# Reshaping a minibinder for thioredoxin domain-containing protein 17

The target is thioredoxin domain-containing protein 17 from Cicadellidae.

Target sequence: MVVKHTVEGYEEYLKLLKELEEKKAKVYILFTGSLNNQGVSWCPDCVQAEPAIEEVVNKLPDTVVFVKVLVGNREFWKDKECPFRKDKKVHLSSLPTIVKWNNPERLEGNDFANKEIIEMAFEEDL

Starting binder: NKILEEIREMMEIVRTIIKKLWKTREKIREAIDESGGENLEELKKLLNEVKEATLIAVNIFIKLLELEEKQ

Folding the sequences together gives this model.
Amino acid sequence: MVVKHTVEGYEEYLKLLKELEEKKAKVYILFTGSLNNQGVSWCPDCVQAEPAIEEVVNKLPDTVVFVKVLVGNREFWKDKECPFRKDKKVHLSSLPTIVKWNNPERLEGNDFANKEIIEMAFEEDL
Amino acid sequence: NKILEEIREMMEIVRTIIKKLWKTREKIREAIDESGGENLEELKKLLNEVKEATLIAVNIFIKLLELEEKQ
């Protein structure tokens, strides 16, 4: 059963990934919009993709770490100074984005249109 | 079913194409980050062209899935 983490914000993201790198963990990261008080995301593309992402992620073995990063509210994300957009390693341009931390591969945009395409990103661990 | 096998073979080819386009997309991003501004506009244009190619490949795969399901 896959090891899951959820963190919110850029600082918590940095702390967790530093720990996971020190352990040489195999990591997939989903960057997604944060939730309001009622558990509703401001990011409609993220909401639409979430069921397929969860279905695929739940098939992963316990040798894999899956991290959900809630990037912040819509205003924070849309700011050109957003640290997730400026970060040299992830340099996000859209949500949702899945990053394969150990090899430079990501899913973005229309890659989330269908569950079988999402599975391609994880196929080495399925 | 001969047709079903051919559809599945086409899907495997397109799957490989998508994986390679994803890799190319990331390599171009790495080049942009490392460029220090040199070739920046050409690299950005190339990134957009690879994104468009990826969209087309994904849409072809989805159409092949639909065709497979009708068999």
């Amino acid at each position: 059963m896959v090891v899951k983490h959820t963190v919110e914000g850029y600082e918590e993201y940095l702390k967790l990934l530093k720990e996971l790198e020190e352990k040489k963990a195999k990591v997939y990261i989903l960057f997604t919009g944060s939730l309001n008080n009622q558990g509703v995301s401001w990011c409609p593309d993220c909401v639409q993709a979430e069921p397929a992402i969860e279905e695929v992620v739940n098939k992963l073995p316990d040798t894999v770490v899956f991290v959900k990063v809630l990037v912040g509210n819509r205003e924070f994300w849309k700011d050109k100074e957003c640290p997730f957009r400026k970060d040299k390693k992830v340099h996000l341009s859209s949500l949702p984005t899945i990053v394969k931390w150990n090899n430079p591969e990501r899913l973005e945009g229309n890659d989330f249109a269908n569950k079988e395409i999402i599975e391609m990103a994880f196929e080495e661990d399925l | 079913n001969k047709i079903l096998e051919e559809i599945r073979e086409m899907m495997e080819i397109v799957r490989t194409i998508i994986k390679k386009l994803w890799k190319t997309r990331e390599k171009i991003r790495e080049a942009i980050d490392e460029s220090g501004g040199e070739n920046l506009e050409e690299l950005k244009k190339l990134l957009n062209e690879v994104k468009e190619a990826t969209l087309i490949a994904v849409n072809i795969f989805i159409k092949l899935l639909e065709l497979e399901e009708k068999q």

All structures and binding effects here are computed predictions that experiments would have to confirm.

## Step 1: R15E, K19E, D33K

Problem: Binder R15 and K19 touch target M120, K19 salt-bridges to target E105, and D33 hydrogen-bonds to target H91. What happens when all three charges reverse?

Solution: The variant is far inferior by the score, with no reliable placement. The new glutamates may repel the target's nearby acids. The starting binder remains the parent sequence.

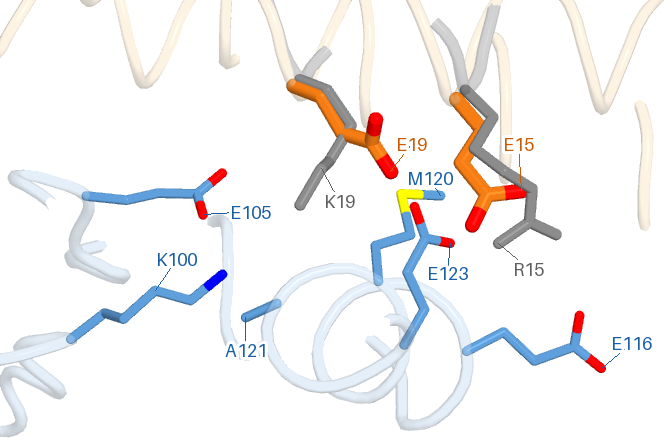
R15E and K19E overlaid on the earlier pose near target E105 and M120, with old side chains gray, new ones orange and target residues blue. Here and below, any dashes link polar atoms that lie close in one sampled model; the text counts only contacts that most of the models share.

## Step 2: R25Q, L65H

Problem: Binder R25 salt-bridges to target E108 and D111 and hydrogen-bonds to the target's R106 backbone; L65 touches target E116. Can glutamine and histidine substitute?

Solution: By the score, this pair is far inferior. No dependable pose emerges, plausibly because neutral glutamine cannot form salt bridges, though histidine may contribute.

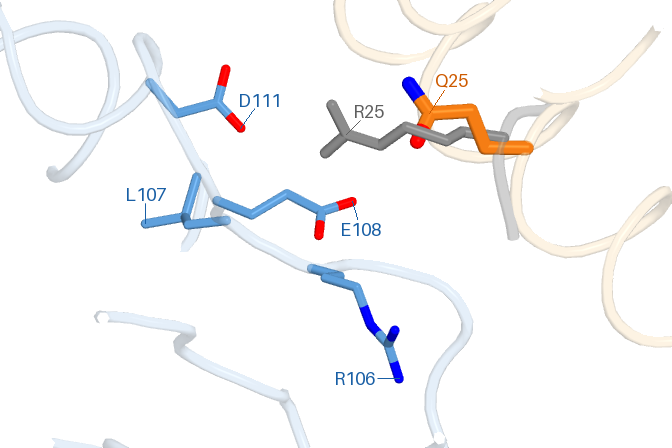
R25Q beside target R106, E108 and D111.

## Step 3: R25K, E26M

Problem: Binder R25 pairs with two target acids, and E26 with target R106. What do lysine and methionine offer?

Solution: The result is far inferior by the score, its placement uncertain. Lysine keeps the charge, so losing E26's salt bridge may matter more.

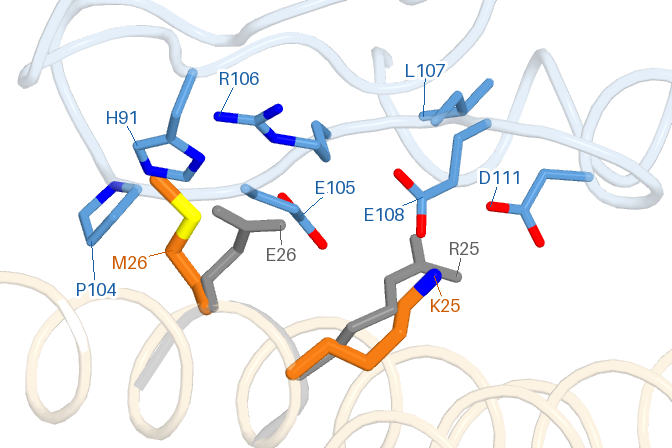
R25K and E26M overlaid on the earlier pose near target R106, E108 and D111.

## Step 4: W22E, E30D, F61T

Problem: Binder W22 and F61 cover target I117 and M120, W22 hydrogen-bonds to target D111, and E30 grazes target P104. Do smaller, polar residues suit?

Solution: They are far inferior by the score and yield no trustworthy pose. Removing both aromatic side chains probably dismantles the hydrophobic center.

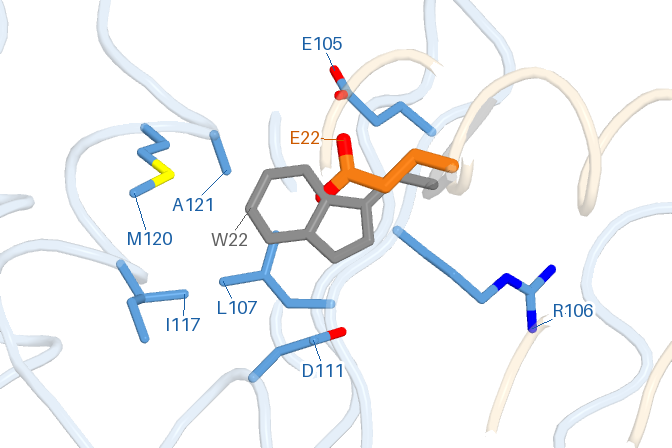
W22E overlaid on the earlier pose near target L107, I117 and M120.

## Step 5: R25K, F61Y

Problem: Binder R25 bridges target E108 and D111; F61 rests on target I117 and M120. How do lysine and tyrosine fare?

Solution: The variant is about level by the score, so the parent sequence stays. K25 bridges only target E108, while Y61 keeps its packing and hydrogen-bonds to target E116. Gain and loss may cancel.

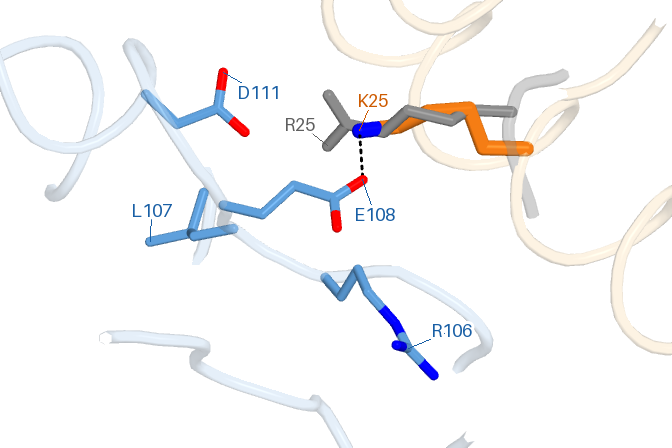
R25K beside target E108 and D111.

## Step 6: F61L, L65F

Problem: Binder F61 meets target I117 and M120, and L65 meets target E116. Can they trade side chains?

Solution: The exchange is far inferior by the score, without a settled pose. Leucine may underfill the hydrophobic patch, or phenylalanine may crowd its edge.

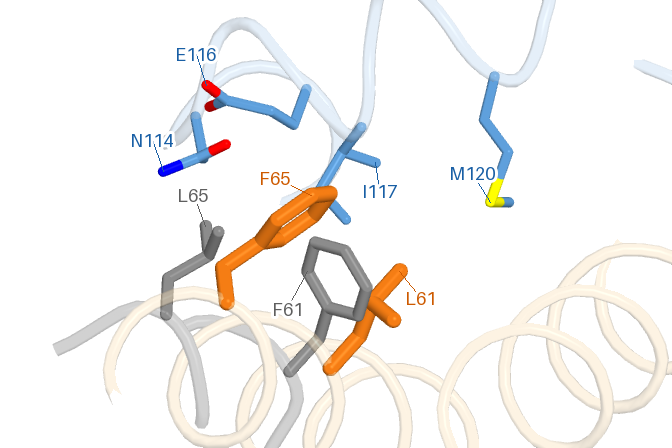
F61L and L65F near target E116, I117 and M120.

## Step 7: R29Y, L55N

Problem: Binder R29 touches target H91 and bridges E108, close to the target's positive R106; L55 touches target N110. What follows from two neutral, polar replacements?

Solution: This design is superior by the score and becomes the parent sequence. Y29 lies against target H91 and R106 and hydrogen-bonds to E108; N55 scarcely reaches target N110. Less repulsion or less exposed hydrophobic surface could explain it.

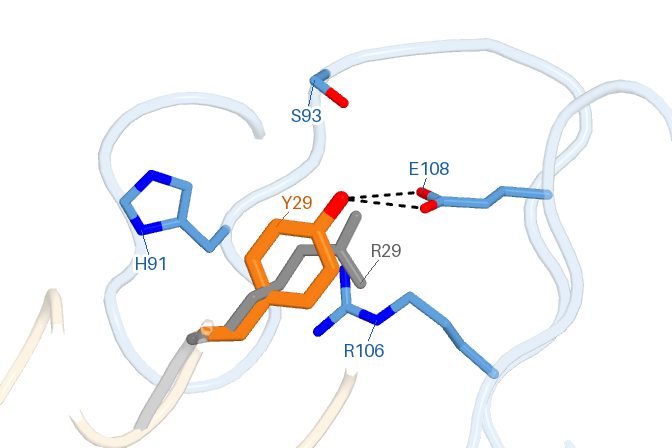
R29Y among target H91, R106 and E108.

## Step 8: Y29R, D33V, V58I

Problem: Binder Y29 contacts target H91, R106 and E108; D33 touches target K88 and H91; V58 touches target N110 and I117. What if arginine returns alongside two hydrophobic swaps?

Solution: Superior by the score, all three swaps carry forward. R29 regains its salt bridge, V33 touches target H91, and I58 additionally reaches target D111. Binder K19 switches from target E105 to E123. Fuller packing may help, but no swap is isolated.

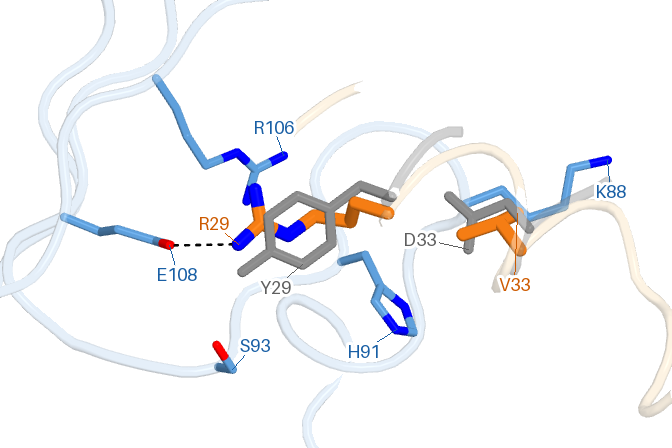
Y29R and D33V near target K88, H91 and E108.

## Step 9: K19L, R29D

Problem: Binder K19 and R29 pair with target E123 and E108, respectively. Are their positive charges dispensable?

Solution: This variant is far inferior by the score. L19 only brushes target M120, D29 hydrogen-bonds to target H91, and binder R25 also loses target E108. Lost salt bridges probably outweigh a new one from binder K51.

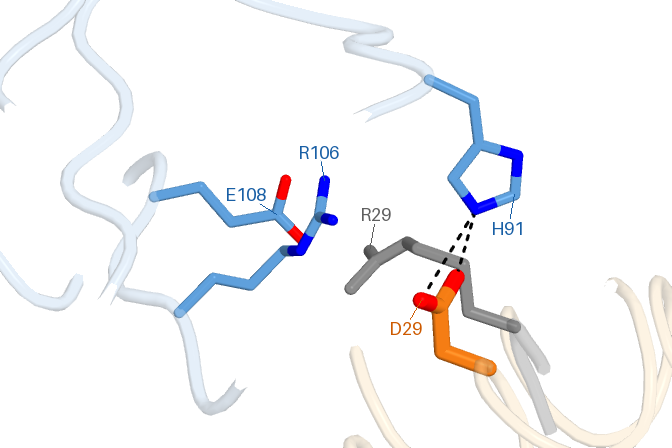
R29D near target H91, R106 and E108.

## Step 10: T24D, K27R

Problem: Neither T24 nor K27 on the binder steadily touches the target. Can swapping them matter?

Solution: The pair is superior by the score and joins the parent sequence. Neither new residue makes steady contact, so contacts leave the gain unexplained.

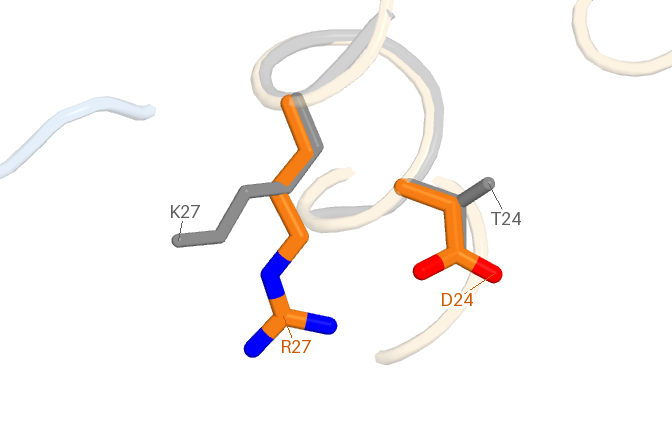
T24D and K27R, with no target residue close enough to draw.

## Step 11: E6I, L47Y

Problem: Binder E6 and L47 also lack steady target contacts. What do isoleucine and tyrosine bring?

Solution: By the score, the design is inferior. Y47 hydrogen-bonds to target E108, but binder R29 loses target H91, and binder I58 and N59 lose contacts with target N110. The new bond may unsettle existing ones.

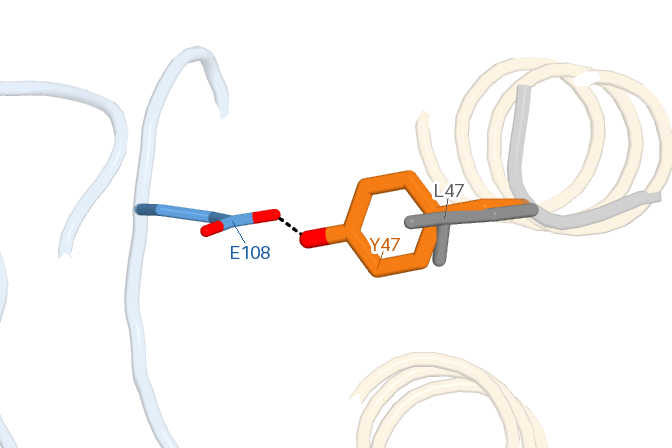
L47Y beside target E108.

## Step 12: V14T, L47Y

Problem: Binder V14, like L47, has no steady target partner. Does tyrosine behave differently in this company?

Solution: The outcome is again inferior by the score. The same bond forms and the same contacts vanish, casting suspicion on the shared L47Y.

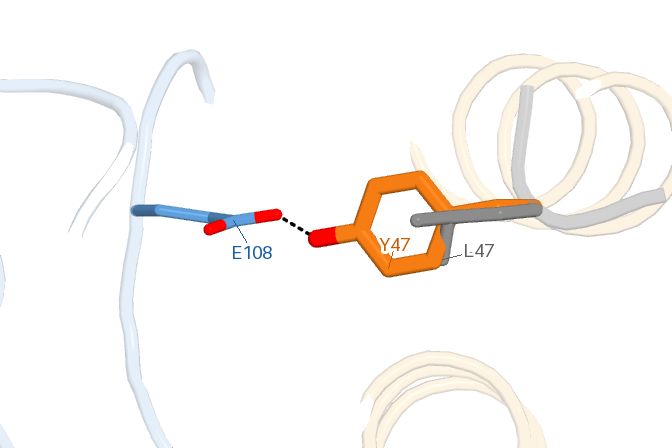
L47Y near target E108.

## Step 13: E6I, T16K, L47Y

Problem: Binder E6, T16 and L47 make no lasting target contact. What does adding lysine to step 11's swaps do?

Solution: The trio is inferior by the score. Y47 again bonds to target E108, while binder R29 loses target H91 and binder N59 loses its bond to target N110. L47Y is the likeliest cause, though never tested alone.

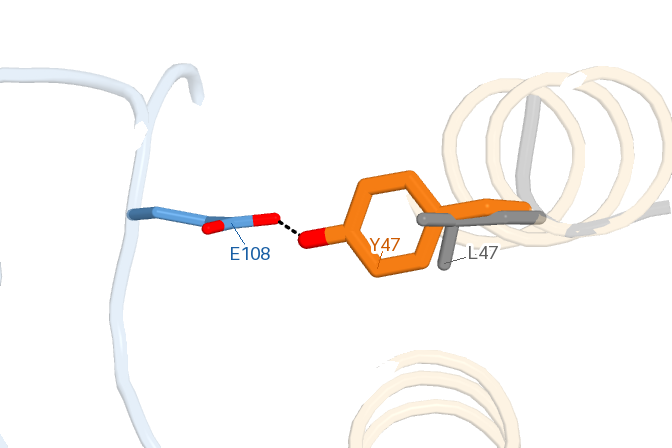
L47Y with target E108.

## Step 14: K23M, R25N

Problem: Binder K23 grazes target E105, while R25 engages target R106, E108 and D111. How do neutral replacements perform?

Solution: They prove far inferior by the score. M23 rests on target E105, and N25 only hydrogen-bonds to target E108. Short, uncharged asparagine probably cannot replace arginine's network.

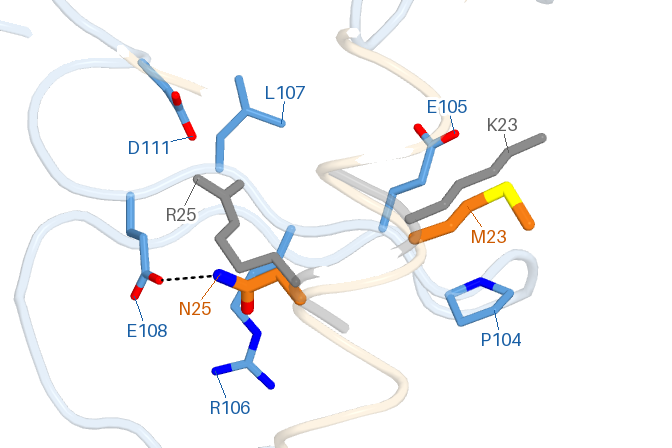
K23M and R25N near target E105, E108 and D111.

## Step 15: K19Q, K51V

Problem: Binder K19 touches target M120 and bridges E123; K51 skims target E108. What happens without these lysines?

Solution: By the score, the variant is far inferior. Q19 hydrogen-bonds to target E123, V51 stays marginal, and binder N59 loses its bond to target N110. Reduced attraction to the acidic surface is a plausible cause.

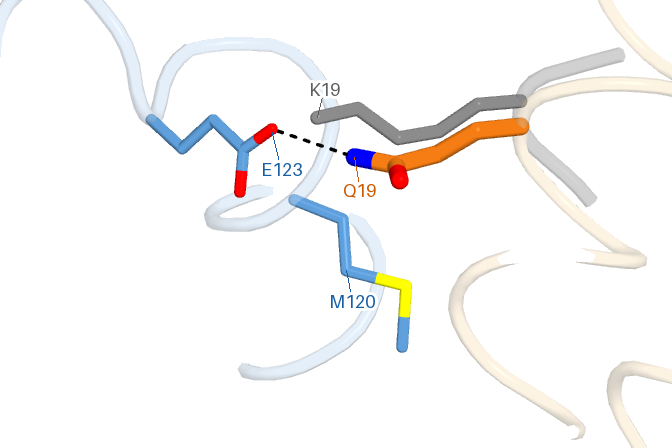
K19Q beside target M120 and E123.

## Step 16: K19Y, R25K

Problem: Binder K19 bridges target E123, and R25 bridges target E108 and D111. Can tyrosine and lysine serve instead?

Solution: The combination is far inferior by the score. Y19 hardly reaches target M120, and K25 bridges only target D111. Since step 5 tolerates R25K, losing K19 may matter more, although the backgrounds differ.

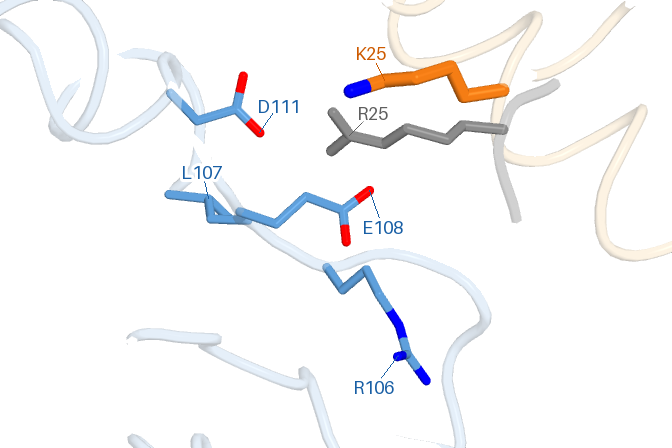
R25K near target R106, E108 and D111.

## The resulting design

The best design comes from step 10 and is far superior to the start by the score. It carries T24D, K27R, D33V, L55N and V58I, and its interface is confidently predicted.

Final binder: NKILEEIREMMEIVRTIIKKLWKDRERIREAIVESGGENLEELKKLLNEVKEATNIAINIFIKLLELEEKQ

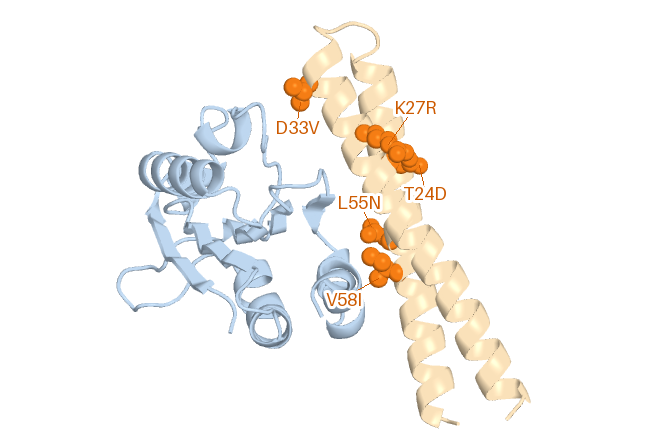
The final complex, with the target pale blue, the binder pale orange and side chains that differ from the start as orange spheres.

## What does this target want?

The predictions favor an aromatic center, with binder W22 and F61 covering target I117 and M120, flanked by aliphatic I18, I58, I62 and L65. Around it, they favor complementary charges: binder R15 and K19 facing target E123, R25 spanning target E108 and D111, and E26 facing target R106.

Binder position 29 accepts arginine or tyrosine in improved designs. Binder V33, N55 and I58, and the noncontacting D24 and R27, accompany predicted gains without earning individual credit.

The predictions disfavor combinations that remove the central aromatics, strip positive charge from binder positions 19 or 25, put an acid at 29, or add tyrosine at 47, whose new hydrogen bond comes with losses elsewhere.